A minibinder against a bacterial DUF924 domain-containing protein

The starting design was a helical minibinder of 63 residues that rested mainly by its fourth helix against a bacterial DUF924 domain-containing protein. All structures and binding effects described here came from calculation rather than experiment.

Target: MADPVEVLDFWLGEVGPAGWYAGGDELDAEVRQRFAEAWQAALGGGLEHWVEGTVATLAYIVLTDQMPRNMFRGTAEAFASDPLALAAARAALAAGWDMNAPEPERQFFYMPFEHSENAEDQALAVQLMTERLASDPEMALHARAHQAIIARFGRFPSRNDALGRETTPDEAVFLAEGGYGAVVRSLGG

Starting binder: MTHREIRRSLDSPRLDIEALIARVAEGRDSPAAKRQVRKIRRAYKAGASSERLALLFDMLALL

Co-folded model of the target and the binder:
């Protein structure tokens, strides 16, 4: 089973910034092959001891927040470990572990808040992306785009099909008009 | 070694990068640890920031 250094070596070293948000079947298959077992262990509560210090906690957050979105694209499993990632991110902030990592890697400590369907978590994500990722103002722009969607709908409509949630007429219009991308453009992106 | 100790060493005007590597790598001779040492050396030669080097050393410390 993969360890924290293997997770970060892959995600930060092999994938890198060029791949973090690009997607693709080859990357998704490689993530499944290498990390699905570790993810299952985390989901079952077996990796709580990773939530300690900068490296192991960052690896845990990548494993529970980022990698499921590659492994389980289009299904409910993509979001199943989001509560675990969010709890670890809260622990990291309380301990100050996030500030021990440089940009751009620091961003992953804050992604669980940006991914939350809770308005208070969204407000925190905007604050953190603005204040602690200042070298890349695009990060704060995307956090504001996420926040605007939660403010409007209380949830991310793009997840409805994967989660088996009925899409409302207002959400259907939003999705038809360009969804997230349209929000980013409206904010100046 | 702790993150704080590593950062103090990296910020010292008397930094000896090979001595710091040796201290953090003590007892770690796996292939993964050797690869991590090579990553640290490469990053140091490339002028990586103290923050980036500290992350790489923290990774070595876990191996």
């Amino acid at each position: 089973m993969a360890d924290p250094v293997e997770v970060l070596d892959f995600w930060l070293g092999e994938v890198g910034p060029a791949g973090w948000y690009a997607g693709g079947d080859e990357l998704d298959a490689e993530v499944r092959q290498r990390f699905a077992e570790a993810w299952q262990a985390a989901l079952g509560g077996g990796l709580e001891h990773w939530v300690e210090g900068t490296v192991a906690t960052l690896a845990y957050i990548v494993l529970t927040d980022q990698m499921p979105r590659n492994m389980f694209r289009g299904t409910a499993e993509a979001f199943a470990s989001d509560p675990l990632a969010l709890a670890a991110a809260r622990a990291a902030l309380a301990a100050g572990w996030d500030m021990n990592a440089p940009e751009p890697e620091r961003q992953f400590f804050y992604m669980p808040f940006e991914h939350s369907e809770n308005a208070e978590d969204q407000a925190l994500a905007v604050q953190l992306m603005t204040e602690r990722l200042a070298s890349d103002p695009e990060m704060a722009l995307h956090a504001r785009a996420h926040q605007a969607i939660i403010a409007r709908f209380g949830r991310f409509p793009s997840r409805n099909d994967a989660l088996g949630r009925e899409t409302t007429p207002d959400e259907a219009v939003f999705l038809a008009e360009g969804g997230y991308g349209a929000v980013v453009r409206s904010l100046g992106g | 070694m702790t993150h704080r100790e590593i950062r103090r060493s990296l910020d010292s005007p008397r930094l000896d990068i090979e001595a710091l590597i040796a201290r953090v790598a003590e007892g770690r001779d796996s292939p993964a640890a050797k690869r991590q040492v090579r990553k640290i050396r490469r990053a140091y030669k490339a002028g990586a920031s103290s923050e980036r080097l500290a992350l790489l050393f923290d990774m070595l410390a876990l191996l």

The binder's M59, L62 and L63 covered a nonpolar patch formed by target V5, L8, V55 and A56, while its E51 and L55 lay against target P102. Around these contacts, binder R52 engaged target E103 and E105, K39 paired with target D9, and H3 hydrogen-bonded to target N100.

The first design combined R14→S, at a loop position without lasting target contact, with L62→F, where leucine touched target V55 and A56. Predicted binding tightened, and this became the baseline. S14 stayed uninvolved, while F62 also reached target P4 and V5, suggesting that the ring covered more of the patch.

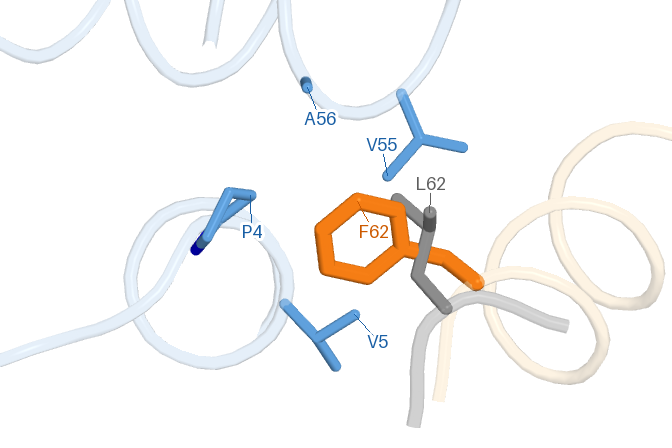
L62→F beside target P4, V5, V55 and A56, with the old side chain gray, the new one orange and the target blue. The close-ups each come from a single predicted structure, whose polar contacts are dashed; some don't hold up in repeat predictions, and the text doesn't count them.

K39→N, F62→M and L63→Y altered the lysine paired with target D9 and two residues lying on target V5. The binder ended up binding far worse in the model. M62 lost target A56, Y63 kept V5, and N39 only grazed D9. Losing the charge pair probably contributed.

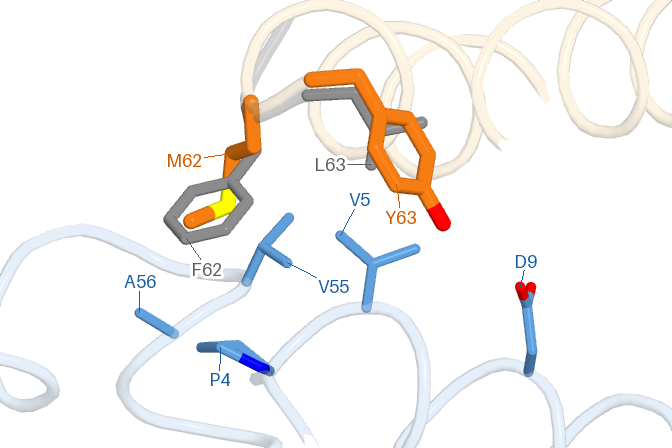
F62→M and L63→Y near target P4, V5, V55 and A56.

M59→V, F62→M and L63→V changed the residues covering target V5 and its neighbors. Predicted affinity fell sharply, and the binder shifted. V59 retained only target L8, V63 made glancing contact, and M62 moved to target L58, A101 and P102. The short valines may have left the patch poorly filled.

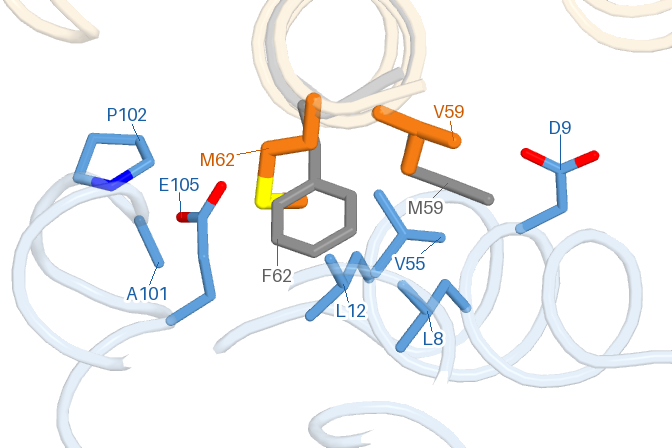
F62→M and M59→V near target L8, V55 and P102, with the old binder overlaid on the new pose.

H3→L and M59→R replaced the hydrogen-bond partner of target N100 and the methionine against target V5, L8 and V55. Computed binding strength shrank greatly, and no reliable arrangement emerged. Leucine cannot make that side-chain bond, and arginine would bring charge into nonpolar surroundings; either could have mattered.

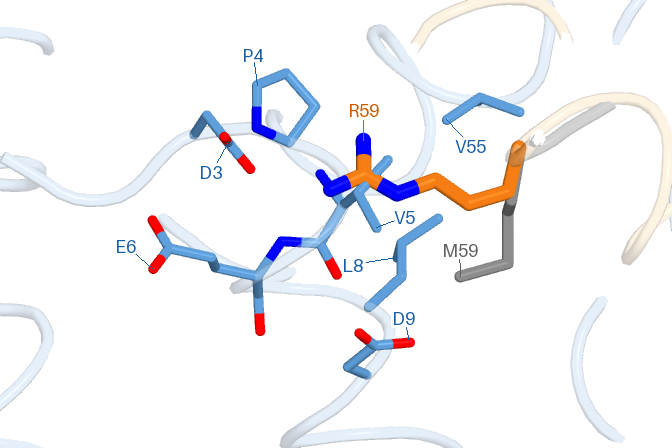
M59→R drawn on the baseline pose near target V5, L8 and V55.

Q36→N, K39→R and L55→Y changed a glutamine grazing target D9, the lysine paired with it, and the leucine on target P102. The combination was a predicted setback. N36 brushed target V5, R39 kept the salt bridge, and Y55 added target L58, A101 and E105, but binder M59 left V5. These contacts did not clearly explain the decline.

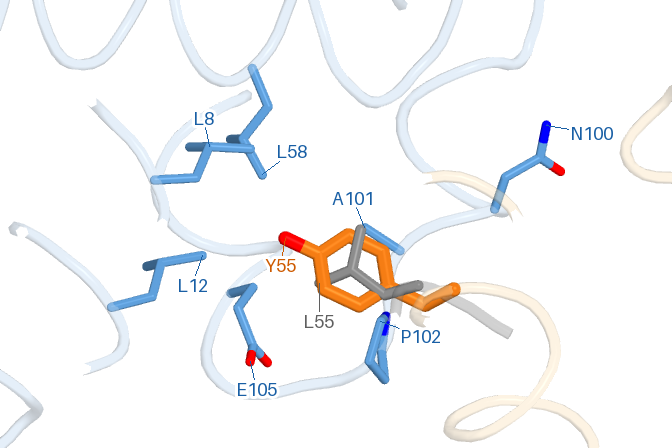
L55→Y among target L58, A101, P102 and E105.

R52→W and L55→Y replaced two residues on target P102, of which the arginine also bonded to the E103 backbone and paired with E105. Modelled binding became much looser, with no dependable pose. Tryptophan could not supply the charge that suited this acidic spot, although the tyrosine may have shared responsibility.

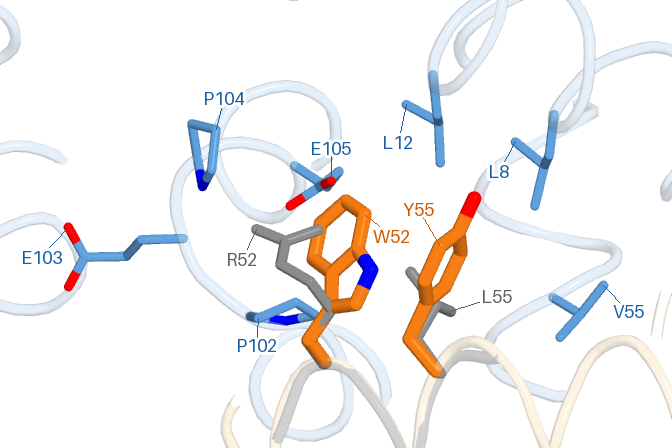
R52→W and L55→Y drawn on the baseline pose near target P102, E103 and E105.

E51→D and L55→M also changed residues resting on target P102. The binder was predicted to bind better, and both replacements entered the baseline. D51 withdrew to a light touch and binder M59 lost target V5, but M55 added target A101. The flexible methionine may have fitted the loop more closely.

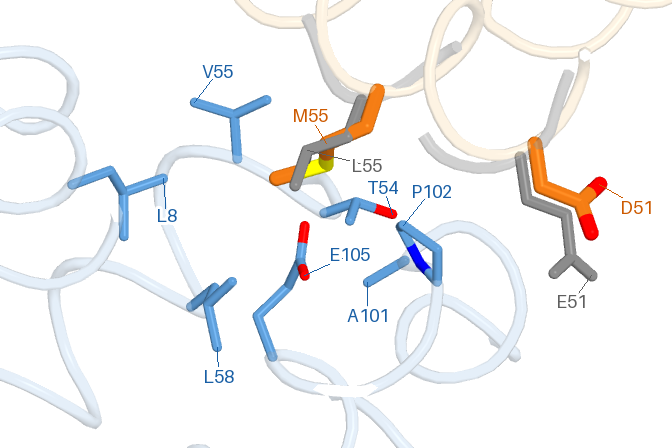
L55→M and E51→D beside target A101 and P102.

D51→E, M55→F and F62→E changed the aspartate brushing target P102, the methionine on A101 and P102, and the ring over the V5 patch. Computed affinity rose, making this the baseline. E51 lay on P102 and paired with target R106, while F55 extended to target L12, T54 and L58. E62 kept only target V5 and V55. The deeper nonpolar fit and new charge pair plausibly outweighed that loss.

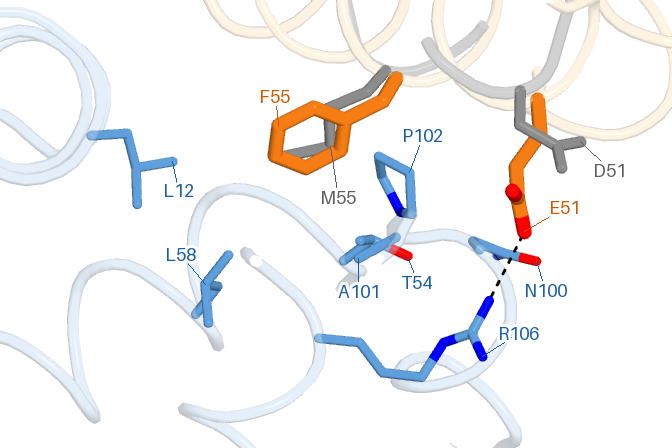
M55→F and D51→E among target L12, T54, L58, P102 and R106.

E51→W, D58→Y and M59→W replaced the partner of target R106, an aspartate grazing target T54 and V55, and the methionine on V55. Predicted binding strength dropped steeply, and the pose changed. W51 moved to target L12 and G13, Y58 met target V55, and W59 spread over the V5 patch. The added bulk may have prevented the earlier fit.

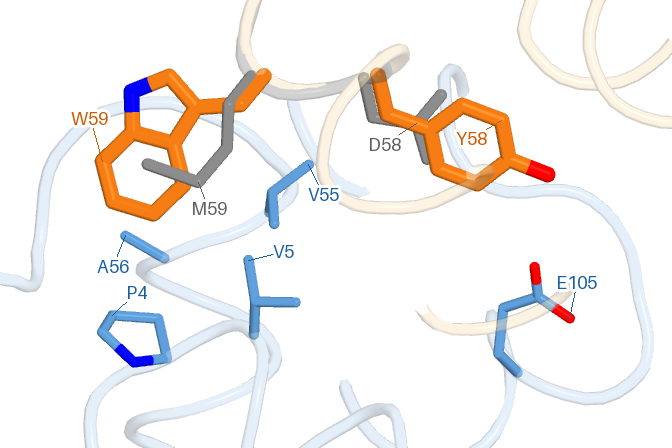
M59→W and D58→Y near target P4, V5, V55 and A56, with the old binder overlaid on the new pose.

F55→M and E62→D altered the ring between target L12 and P102 and the glutamate on target V5 and V55. This was likely a large setback, and the model could not place the binder confidently. Methionine had served earlier alongside F62, so giving up the ring while also shortening position 62 may have removed too much packing.

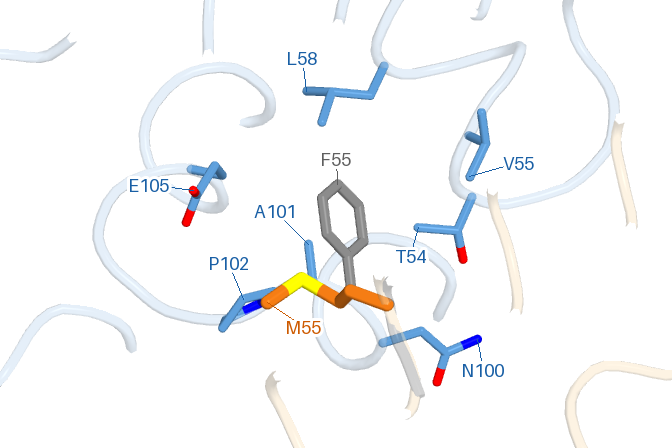
F55→M drawn on the baseline pose near target T54, L58, A101 and P102.

Q36→N and R52→H changed the glutamine near target D9 and the arginine holding target E103 and E105. Predicted binding loosened. N36 brushed target V5 and D9, and binder M59 gained target L8, but H52 only skimmed target P102 and E105. Shorter and mostly uncharged, histidine seemed unable to replace arginine's polar bonds.

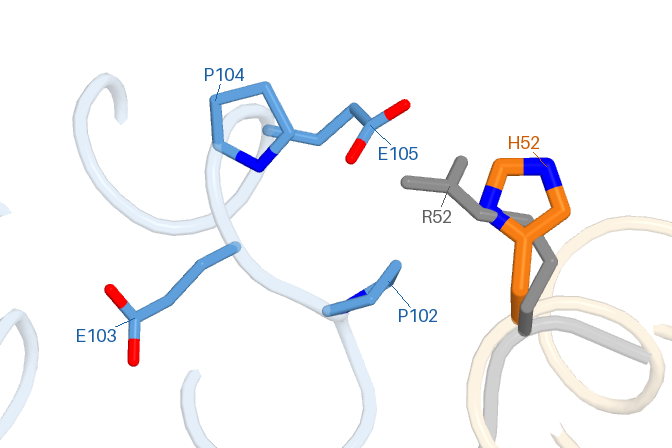
R52→H beside target P102, E103 and E105.

F55→K, M59→I and E62→I replaced the ring against target L12 and L58 and two residues on target V55. The binder fared far worse in the prediction and found no trustworthy pose. Burying lysine's charge among nonpolar residues was one plausible cost.

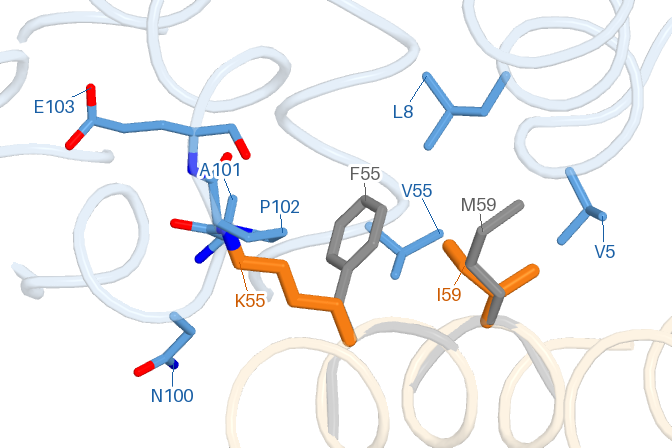
F55→K and M59→I drawn on the baseline pose near target V5, V55 and P102.

R52→G, F55→V and D58→Y changed the partner of target E105, the ring beside target P102, and the aspartate near target T54. Modelled affinity fell greatly, leaving the placement uncertain. Glycine and valine would strip away both charge and packing, and glycine can also destabilize a helix.

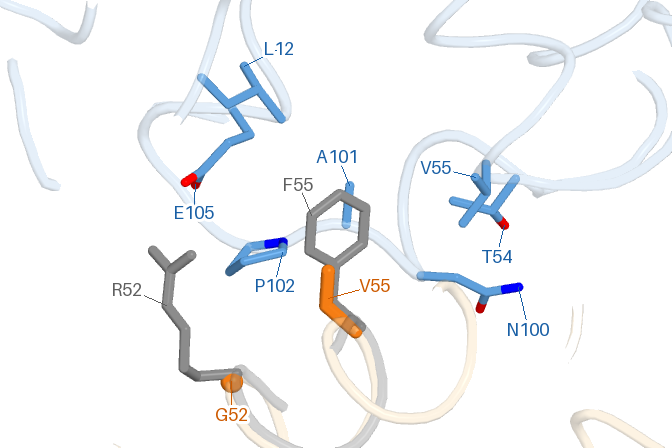
F55→V and R52→G drawn on the baseline pose near target L12, P102 and E105.

E51→Y, F55→Y and E62→D altered the residues contacting target R106, L12 and V5, respectively. Computed binding weakened greatly, without a convincing pose. The charge pair with R106 was no longer possible, and a hydroxyl at binder position 55 may have suited its nonpolar surroundings poorly.

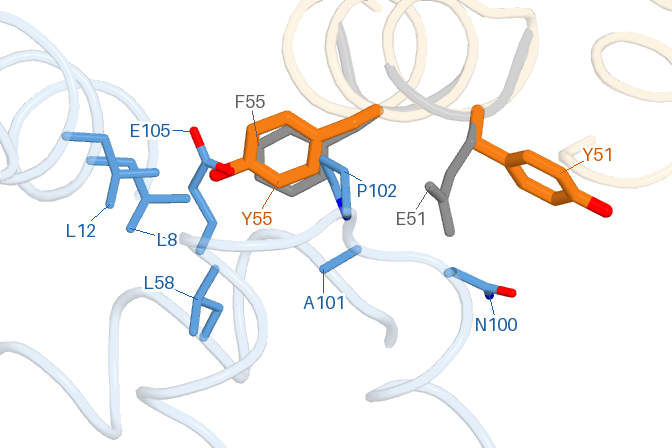
F55→Y and E51→Y drawn on the baseline pose near target L12, L58 and P102.

H3→S, Q36→H and E51→M changed the contacts with target N100, D9 and R106, respectively. The result was a predicted wash, and the baseline stayed. S3 only brushed N100, but binder R7 bonded to its backbone. H36 bonded to D9 and touched target V5, M51 lay on target A101 and P102, and binder M59 gained target L8. New contacts apparently offset the lost ones.

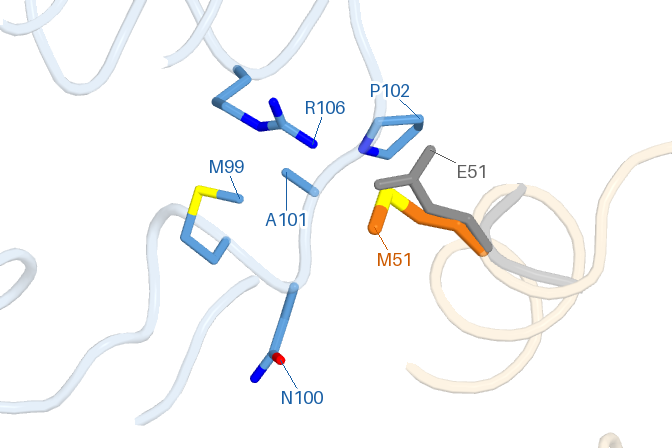
E51→M beside target A101, P102 and R106.

K39→N and E51→K replaced the salt-bridge partners of target D9 and R106. Modelled binding became far looser. N39 had no lasting contact, and K51, although bonded to the target M99 backbone and lying on A101 and P102, brought positive charge close to R106. Lost attraction and added repulsion probably combined.

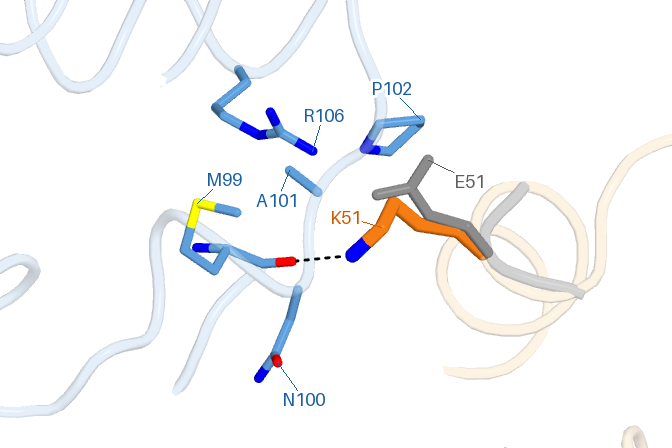
E51→K near target M99, A101, P102 and R106.

F55→I and D58→Y changed the ring spanning target L12 to P102 and the aspartate grazing target T54 and V55. The binder was expected to bind much worse, and its position was unresolved. Isoleucine may have lacked the ring's reach, or tyrosine may have crowded the interface.

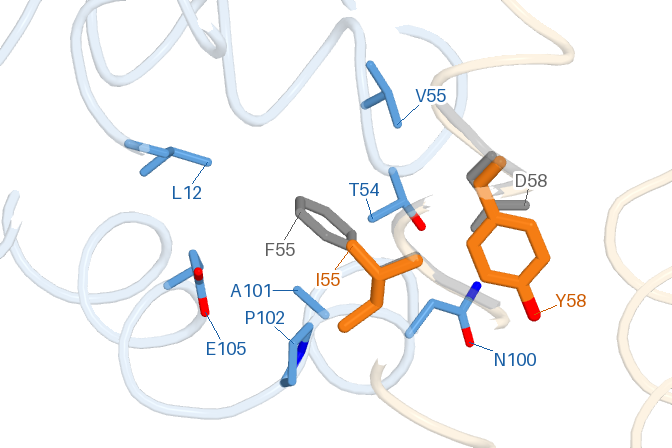
F55→I and D58→Y drawn on the baseline pose near target L12, T54, V55 and P102.

F55→H and M59→I replaced that same ring and the methionine on target V55. Predicted affinity fell steeply. I59 touched target V5 and V55, while H55 kept target A101 and P102 and bonded to E105 but lost L12, T54 and L58. The polar bond apparently could not repay the lost nonpolar contact.

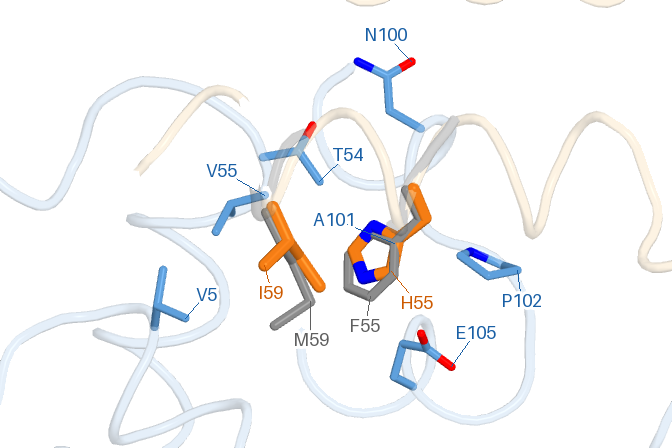
F55→H and M59→I near target V5, V55, P102 and E105.

The best design overall was the baseline reached through D51→E, M55→F and F62→E. It differed from the start by R14→S, L55→F and L62→E, and was predicted to bind far better, with a confidently modelled interface.

Final binder: MTHREIRRSLDSPSLDIEALIARVAEGRDSPAAKRQVRKIRRAYKAGASSERLAFLFDMLAEL

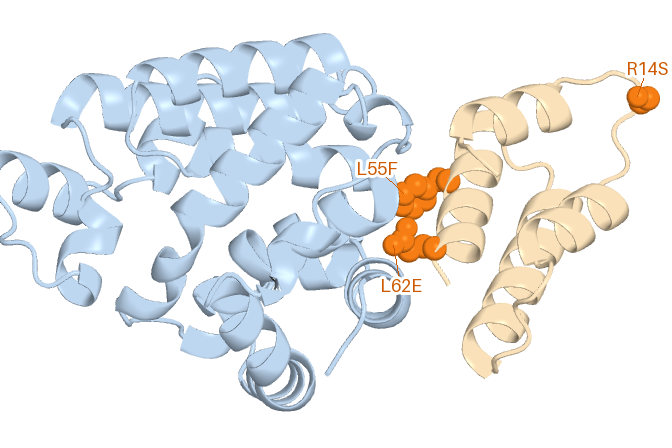
The final complex, with the target pale blue, the binder pale orange and side chains differing from the start as orange spheres.

The predictions favored a nonpolar center bordered by complementary charges, although replacements always came in groups, so individual roles remain inferences. On the binder, they favored phenylalanine at 55, between target L12, T54, L58 and the P102 loop, with methionine at 59 and leucine at 63 over the V5 and V55 patch. Position 62 accommodated phenylalanine or glutamate. Around this center they favored arginine at 52 for target E103 and E105, and lysine at 39 for target D9. Glutamate at 51 suited target R106 and histidine at 3 suited target N100, though both could be exchanged when other contacts formed. They disfavored designs with small or polar residues at 55, branched, bulky or charged residues at 59, tyrosine at 58, aspartate at 62, loss of the positive charge at 39 or 52, or lysine facing target R106.